Student: How does a small helical protein grip a patch where greasy side chains sit beside charges and polar backbone? The target here is an AAA+ ATPase domain-containing protein from Chloroflexota, and the starting design is a 75-residue minibinder.

Target: MSLYVTWINLIKERADENWLTDSQREVYERILSSWKSHSFINLYGPSGSGKTFIARLLAKKHGYSYTHDLEQSPQGAKHVILDDAQYTRMLRPIARRLSLGRVLLITHSAVSEAMPKVALELNDKDVRQFLATLSNHCDIVFTQTIPEGKDLAEIIRKEVIMQGESHVHQ

Starting binder: DYEELRREAREVAREVMREFGVDADDDAIEIMAALLGLNMRPGRRDALVRNPRARRRFLRRMRRRLERVLREAQR

This is the structural model for those sequences.
Amino acid sequence: MSLYVTWINLIKERADENWLTDSQREVYERILSSWKSHSFINLYGPSGSGKTFIARLLAKKHGYSYTHDLEQSPQGAKHVILDDAQYTRMLRPIARRLSLGRVLLITHSAVSEAMPKVALELNDKDVRQFLATLSNHCDIVFTQTIPEGKDLAEIIRKEVIMQGESHVHQ
Amino acid sequence: DYEELRREAREVAREVMREFGVDADDDAIEIMAALLGLNMRPGRRDALVRNPRARRRFLRRMRRRLERVLREAQR
Repeated sequence: MSLYVTWINLIKERADENWLTDSQREVYERILSSWKSHSFINLYGPSGSGKTFIARLLAKKHGYSYTHDLEQSPQGAKHVILDDAQYTRMLRPIARRLSLGRVLLITHSAVSEAMPKVALELNDKDVRQFLATLSNHCDIVFTQTIPEGKDLAEIIRKEVIMQGESHVHQ
Repeated sequence: DYEELRREAREVAREVMREFGVDADDDAIEIMAALLGLNMRPGRRDALVRNPRARRRFLRRMRRRLERVLREAQR
């Protein structure tokens, strides 16, 4: 099993609400509070910002039904997360849930200018918070002092490579 | 004006949903209008605003598409 898969499995196994970075926590709390006023919410942002991480925490801690396909979601689910929603494939599934609502749509770009939406973008502080969380809770200590970029999955992949290269050169 | 086109598209969606007995709020209407084509590039948006014939065709197509998917959803 690769080091990358090992680390991802640790993250998924141990993840908790107190792991959220400041930007991720703001988004998480806005989603939770928005249902009193809205029936559909669009969470959008660049890859690796933690949209799926937030979604899985919502499922784990608040009972949301997580799916890539609304047709596979239990009909009695109070809140449903449609992750990796493709614009061209959303129409029929959304049409089936119009009266119930309570759908969190996860996309790369905003679905509409006018619908309720929350952007998730990370800054450098979020990245540092993420790395500290991995050190504190998974014993994953990065050799990179200043990681490039803000795609958390790519930052992990780059570190796995660097640690593998270090072993080869010894 | 885009806001007027948006109001027209939402009214079409509301009318069709009412005809099909769908109890949909403003968020549901907004997302369906967006998915049925209202979420378009600014250039196309401007073209529809300036061309009443194109706007009427867009709204008629939006109505037909919405009727189709609601009919399918109620099977």

Tutor: It has to bury the greasy parts without stranding polar groups away from water. The binder's second helix lies against the target's Phe40, Leu91, Ile94 and Met115, while its fourth helix meets Arg92, Ala95 and Arg96. All structures and outcomes here are a model's predictions, plausible but unverified by measurement. Each candidate is compared with the parent sequence, the best design up to that point.

Student: Pick the word for E30A's predicted binding: stronger or weaker?

Tutor: Much weaker. In the parent sequence, Glu30 on the second helix hydrogen-bonds to the target's Ser112 and rests against Ala114 and Met115. With alanine, the model finds no reliable bound arrangement. A methyl group presumably lacks the reach to cover that target loop.

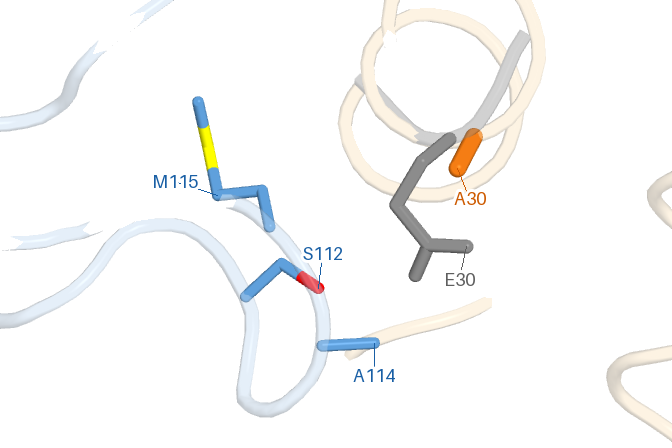
E30A overlaid on the parent pose near the target's Ser112, Ala114 and Met115, with the old side chain gray, the new one orange and target residues blue. Throughout, dashed lines are the polar contacts of just the one model drawn; the discussion ignores those that don't recur across predictions.

Student: Suppose someone swaps in G43P. Is that a predicted upgrade?

Tutor: No, more of a wash. Position 43, in the binder's third helix, has no lasting contact with the target as either glycine or proline. Stiffening the backbone here brings no apparent benefit, so glycine stays.

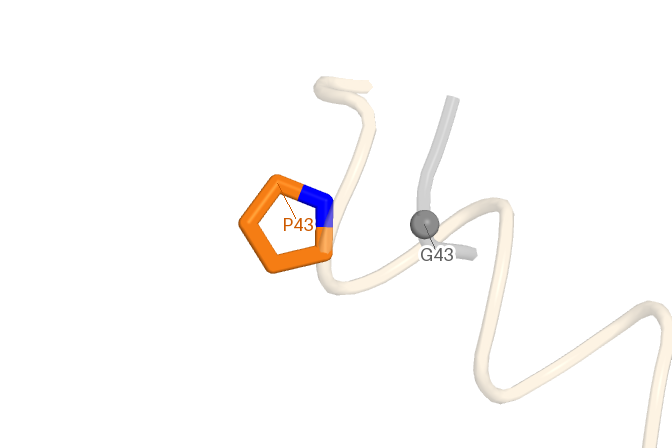
G43P, with no target residue close enough to be drawn.

Student: Predict the consequence of N39L for target engagement.

Tutor: Probably far weaker engagement. The binder's Asn39, in a loop, hydrogen-bonds to the backbone of the target's Val111. Leucine is similar in size but cannot make that bond, which may be why the candidate has no convincing docked position.

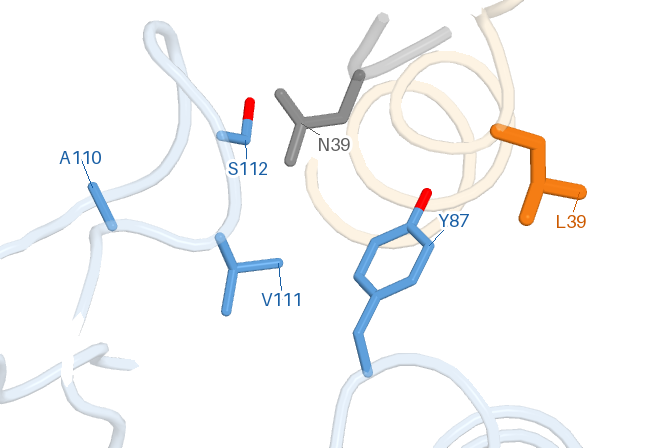
N39L overlaid on the parent pose near the target's Tyr87, Ala110, Val111 and Ser112.

Student: What is your verdict on A34L: an expected help, a hindrance, or neither?

Tutor: A serious hindrance, in the prediction. Ala34 on the second helix hydrogen-bonds through its backbone to the target's Tyr87. Leucine has the same backbone, yet the complex becomes uncertain. I infer that the helix sits too close to the target here for a bulky side chain.

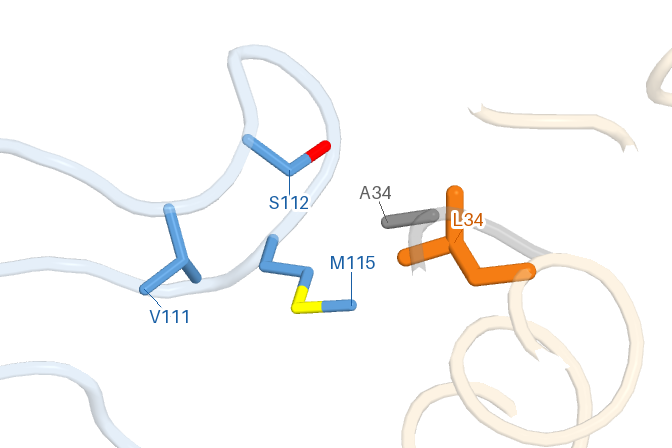
A34L beside the target's Val111, Ser112 and Met115.

Student: Will E30P let the binder engage more strongly in the model?

Tutor: No, far less strongly. As with alanine, Glu30's contacts with the target's Ser112, Ala114 and Met115 give way to an unsettled pose. Both replacements are short and uncharged, and proline may also distort the helix.

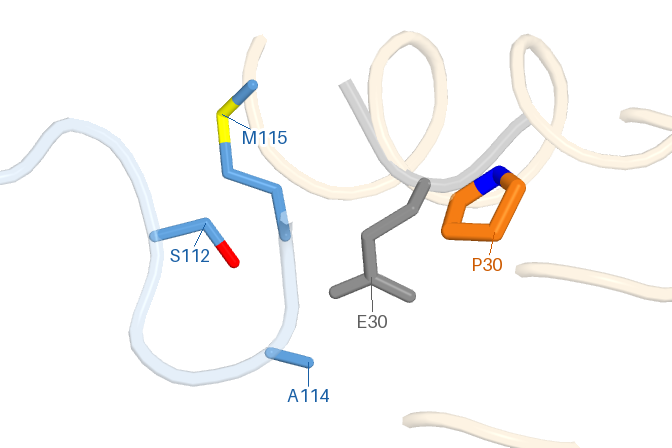
E30P overlaid on the parent pose near the target's Ser112, Ala114 and Met115.

Student: Is D27L predicted to bind more strongly or more weakly?

Tutor: Far more weakly. Asp27, early in the second helix, nestles against the target's His38, Phe40 and Pro116, hydrogen-bonding to His38 and the backbone of Ser39. The leucine candidate cannot be placed with confidence. Leucine is bulkier and offers those polar groups no partner, and either could matter.

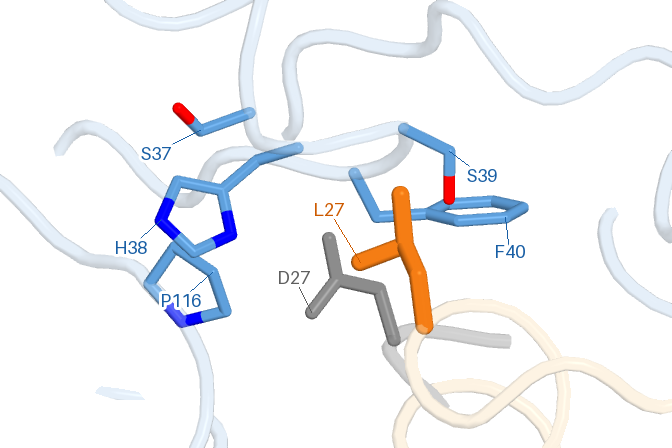
D27L overlaid on the parent pose near the target's Ser37, His38, Ser39, Phe40 and Pro116.

Student: Would swapping in R45L be an upgrade for computed binding?

Tutor: No, a downgrade. Arg45 on the third helix forms a salt bridge with the target's Glu113, whereas leucine makes no persistent contact. The binder's Leu35 also loses touch with the target's Ile94. A long, positive side chain seems well suited to reaching that acidic residue.

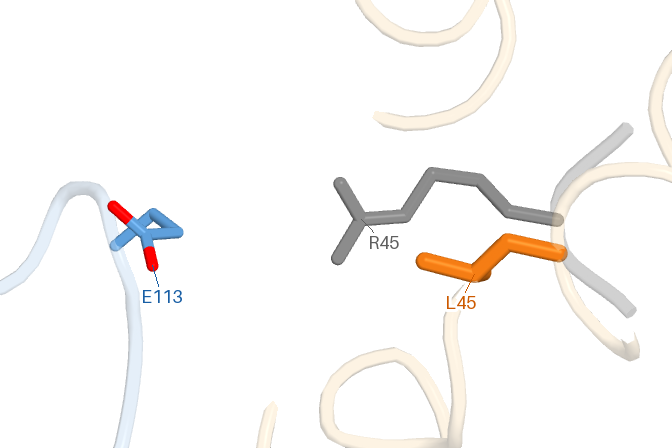
R45L beside the target's Glu113.

Student: What do you predict L70F does to engagement?

Tutor: It probably weakens it. Leu70 on the fourth helix only grazes the target's Ala95 and Leu98, and phenylalanine settles against both. However, the binder's Asp27 and Ala28 lose their packing with the target's Phe40. The ring may shift the whole binder, gaining contact in one place at a cost in another.

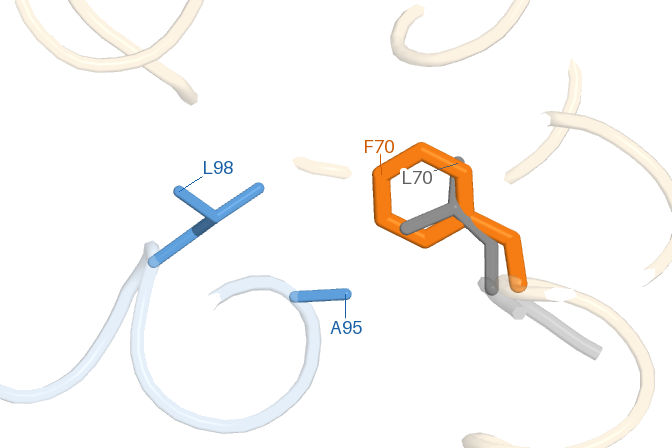
L70F beside the target's Ala95 and Leu98.

Student: Is L35M expected to help, hinder, or do neither?

Tutor: It is expected to hinder greatly. Leu35 on the second helix fits among the target's Tyr87, Met90, Leu91 and Ile94, and methionine leaves no trustworthy pose. Both are hydrophobic, so shape is the likely issue: a branched side chain may fill this spot better than a flexible, straight one.

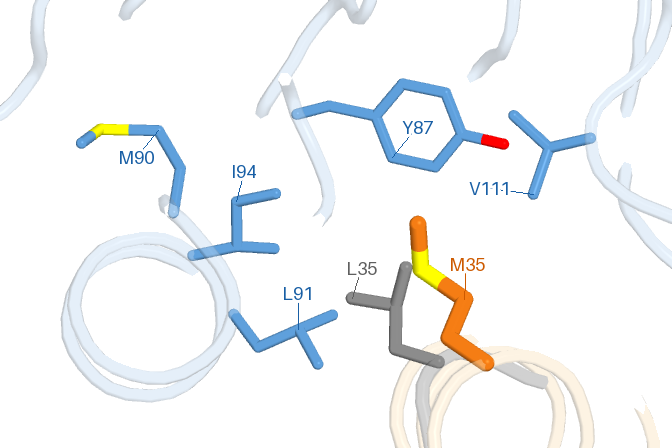
L35M among the target's Tyr87, Met90, Leu91, Ile94 and Val111.

Student: Does the model have A73V engaging the target more strongly?

Tutor: Yes, more strongly. Like alanine, Val73 on the fourth helix lies against the target's Ala95 and Arg96, and its two extra carbons plausibly make the fit snugger. The binder's Val69 gains contact with the target's Arg92, although Ala34 loses its backbone bond to Tyr87. This candidate becomes the parent sequence.

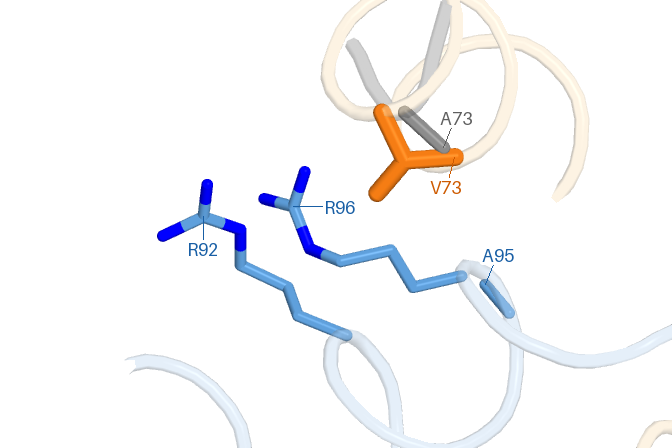
A73V beside the target's Arg92, Ala95 and Arg96.

Student: Which word suits D27H's predicted binding, stronger or weaker?

Tutor: Weaker, by a wide margin. Asp27's contacts with the target's His38, Ser39, Phe40 and Pro116 are replaced by no dependable arrangement. Histidine can hydrogen-bond, so polarity alone is apparently not enough. Like leucine, it is larger than aspartate, which suggests crowding.

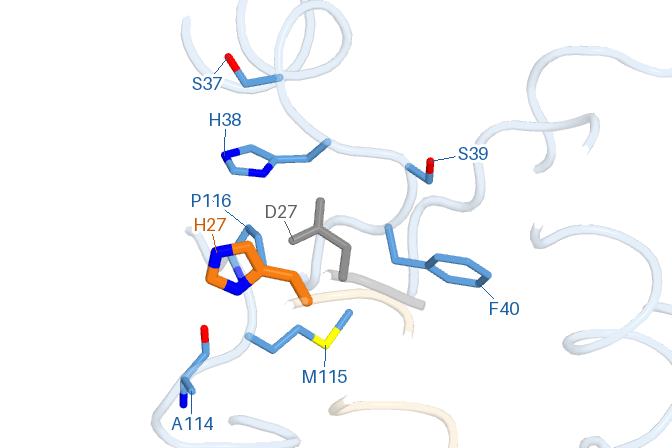
D27H near the target's His38, Ser39, Phe40 and Pro116.

Student: Suppose D27S goes in. Does the model call that an upgrade?

Tutor: Yes, an upgrade. Serine gives up aspartate's hydrogen bond to the target's His38 but still sits against His38, Phe40 and Pro116, and it bonds to the backbones of both Ser39 and Phe40. A small hydroxyl seems to suit this tight, polar corner.

Elsewhere, the binder's Asp25 gains a bond to the target's Ser39 backbone, and Ala34 regains its bond to Tyr87. The binder's Val69 leaves the target's Leu91, and Glu30 loses its bond to Ser112, so that bond appears dispensable. The parent sequence now carries A73V+D27S.

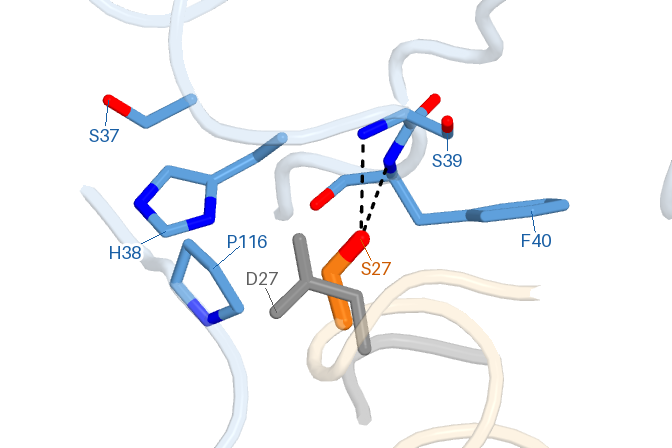
D27S beside the target's Ser37, His38, Ser39, Phe40 and Pro116.

Student: Predict how Y2F affects engagement.

Tutor: Probably no change. Tyr2 on the first helix just brushes the target's Glu113, and phenylalanine has no regular contact. The binder's Arg6 gains a salt bridge to Glu113, and Asn39 meets the target's Tyr87, but these bring no clear advantage. Tyrosine stays.

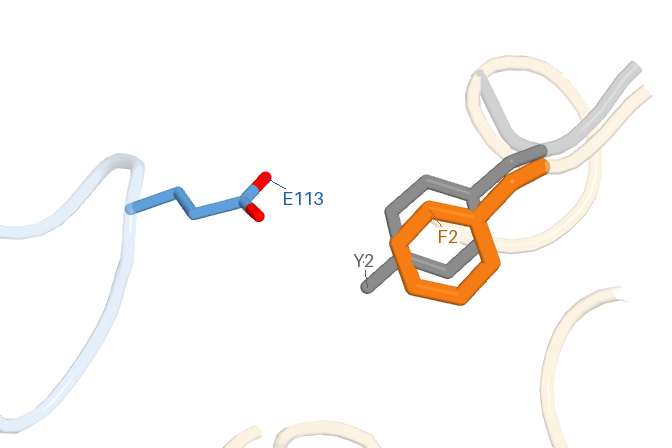
Y2F near the target's Glu113.

Student: Could you give me the model's verdict on R6W: help, hindrance, or neither?

Tutor: A hindrance. Arg6 on the first helix skims the target's Ala114, and tryptophan merely skims Ser112 instead. The salt bridge between the binder's Arg45 and the target's Glu113 also disappears. The change seems to surrender positive charge near an acidic residue without finding the ring a pocket.

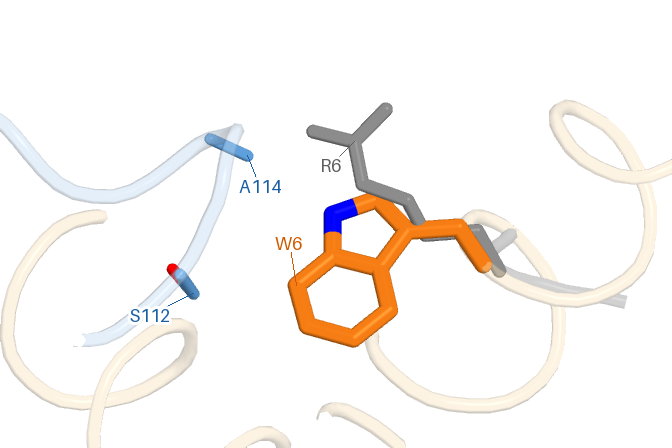
R6W near the target's Ser112 and Ala114.

Student: Will L36Q give stronger predicted engagement?

Tutor: No, weaker. Leu36 on the second helix leans on the target's Leu91. Glutamine does too, but its polar amide is presumably a poorer match. The binder's Met32, Val69 and Arg45 lose contact with the target's Ile94, Ala95 and Glu113, respectively, and its Glu3 comes near the like-charged Glu113. New contacts from the binder's Glu30 to Ser112 and Arg65 to Leu91 do not compensate.

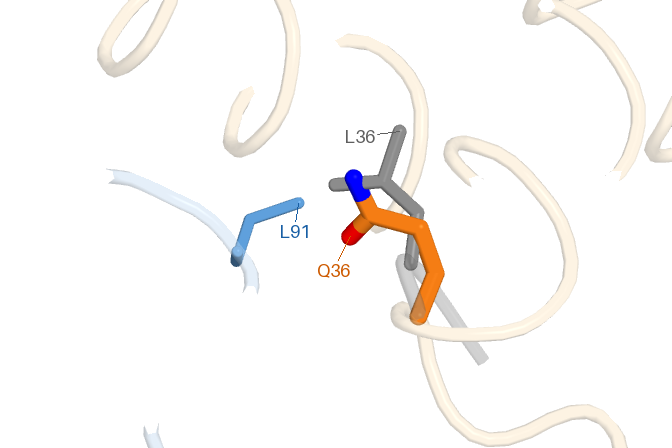
L36Q beside the target's Leu91.

Student: Choose the word for I31K's computed binding: stronger or weaker?

Tutor: Much weaker. Ile31 on the second helix is surrounded by the target's Phe40, Ile94, Leu105 and Met115. With lysine, no credible complex emerges, most likely because burying a charge among hydrophobic side chains is costly.

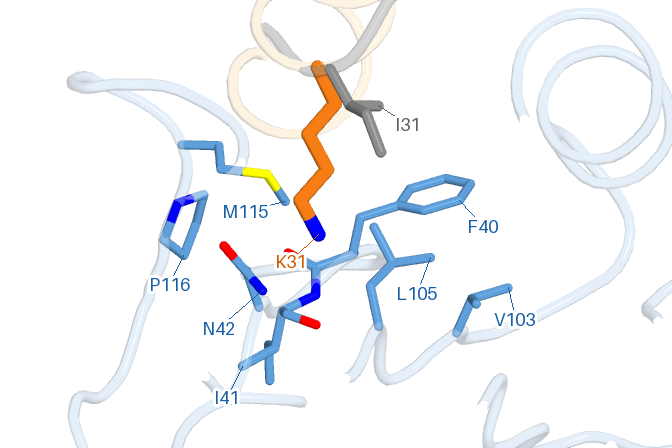
I31K overlaid on the parent pose near the target's Phe40, Leu105 and Met115.

Student: Would S27W count as a predicted upgrade?

Tutor: No, a steep downgrade. Ser27 tucks against the target's His38, Phe40 and Pro116 and bonds to the Ser39 and Phe40 backbones, while tryptophan yields no secure placement. Limited space would explain the whole series: serine and aspartate fit, but leucine, histidine and tryptophan seem too large.

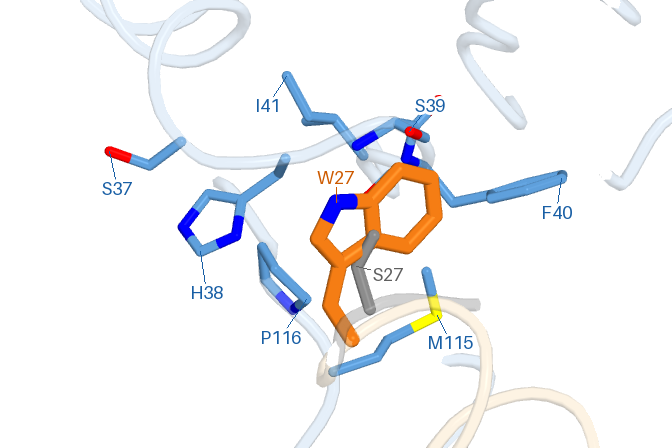
S27W overlaid on the parent pose near the target's His38, Ser39, Phe40 and Pro116.

Student: What consequence do you predict for R65G?

Tutor: Probably no change in engagement. Arg65 on the fourth helix makes only glancing contact with the target's Leu91, and glycine makes none that lasts. This side chain seems to contribute little, and the parent sequence stays as it is.

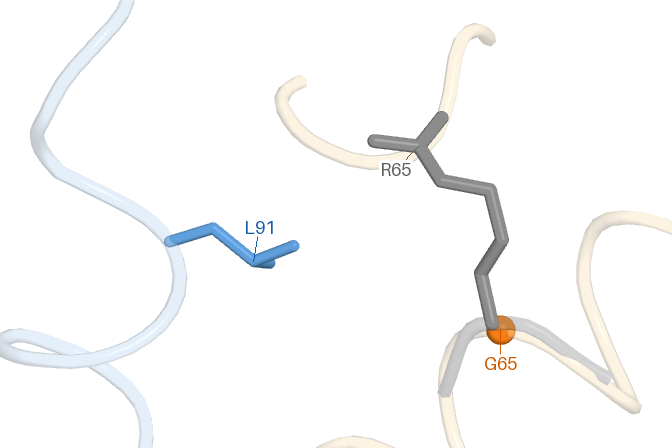
R65G near the target's Leu91.

Student: Which design comes out best overall?

Tutor: The one carrying D27S+A73V. It is predicted to bind far better than the starting design, with a confidently modelled interface.

Final binder: DYEELRREAREVAREVMREFGVDADDSAIEIMAALLGLNMRPGRRDALVRNPRARRRFLRRMRRRLERVLREVQR

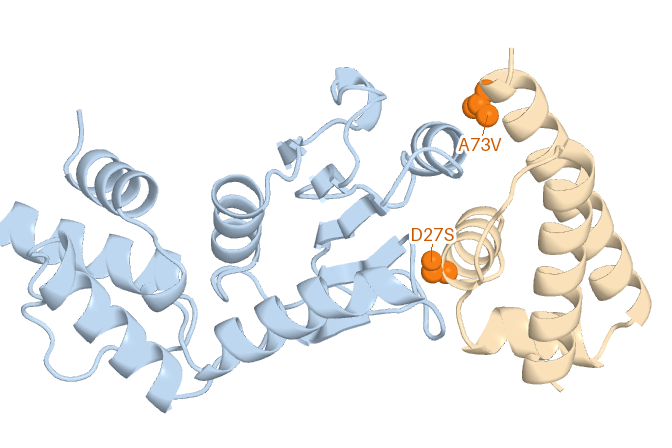
The whole final complex, with the target pale blue, the binder pale orange and the side chains that differ from the start as orange spheres.

Student: So what does this target want from a binder?

Tutor: The predictions favor a closely fitted hydrophobic face on the second helix: isoleucine at 31, leucine at 35 and 36, and a small alanine at 34. The binder's Met32 adds to that face, and Met17 and Val22 cover the target's Leu98, though none of those three is varied here. On the fourth helix, valine is favored over alanine at 73, beside a salt bridge from Glu72 to the target's Arg92.

Around this core, the predictions favor a small polar serine at 27 and asparagine at 39 to meet exposed target backbone, glutamate at 30 to lie along the target's Ala114 and Met115, and arginine at 45 to pair with its Glu113. Binder positions 2, 43 and 65 tolerate the changes tried.

They disfavor extra bulk at 27, 34 and 70, charged or polar replacements at 31 and 36, short side chains at 30, and hydrophobic replacements at 6, 39 and 45. At 35, even a similarly greasy side chain of a different shape is predicted to bind much more weakly.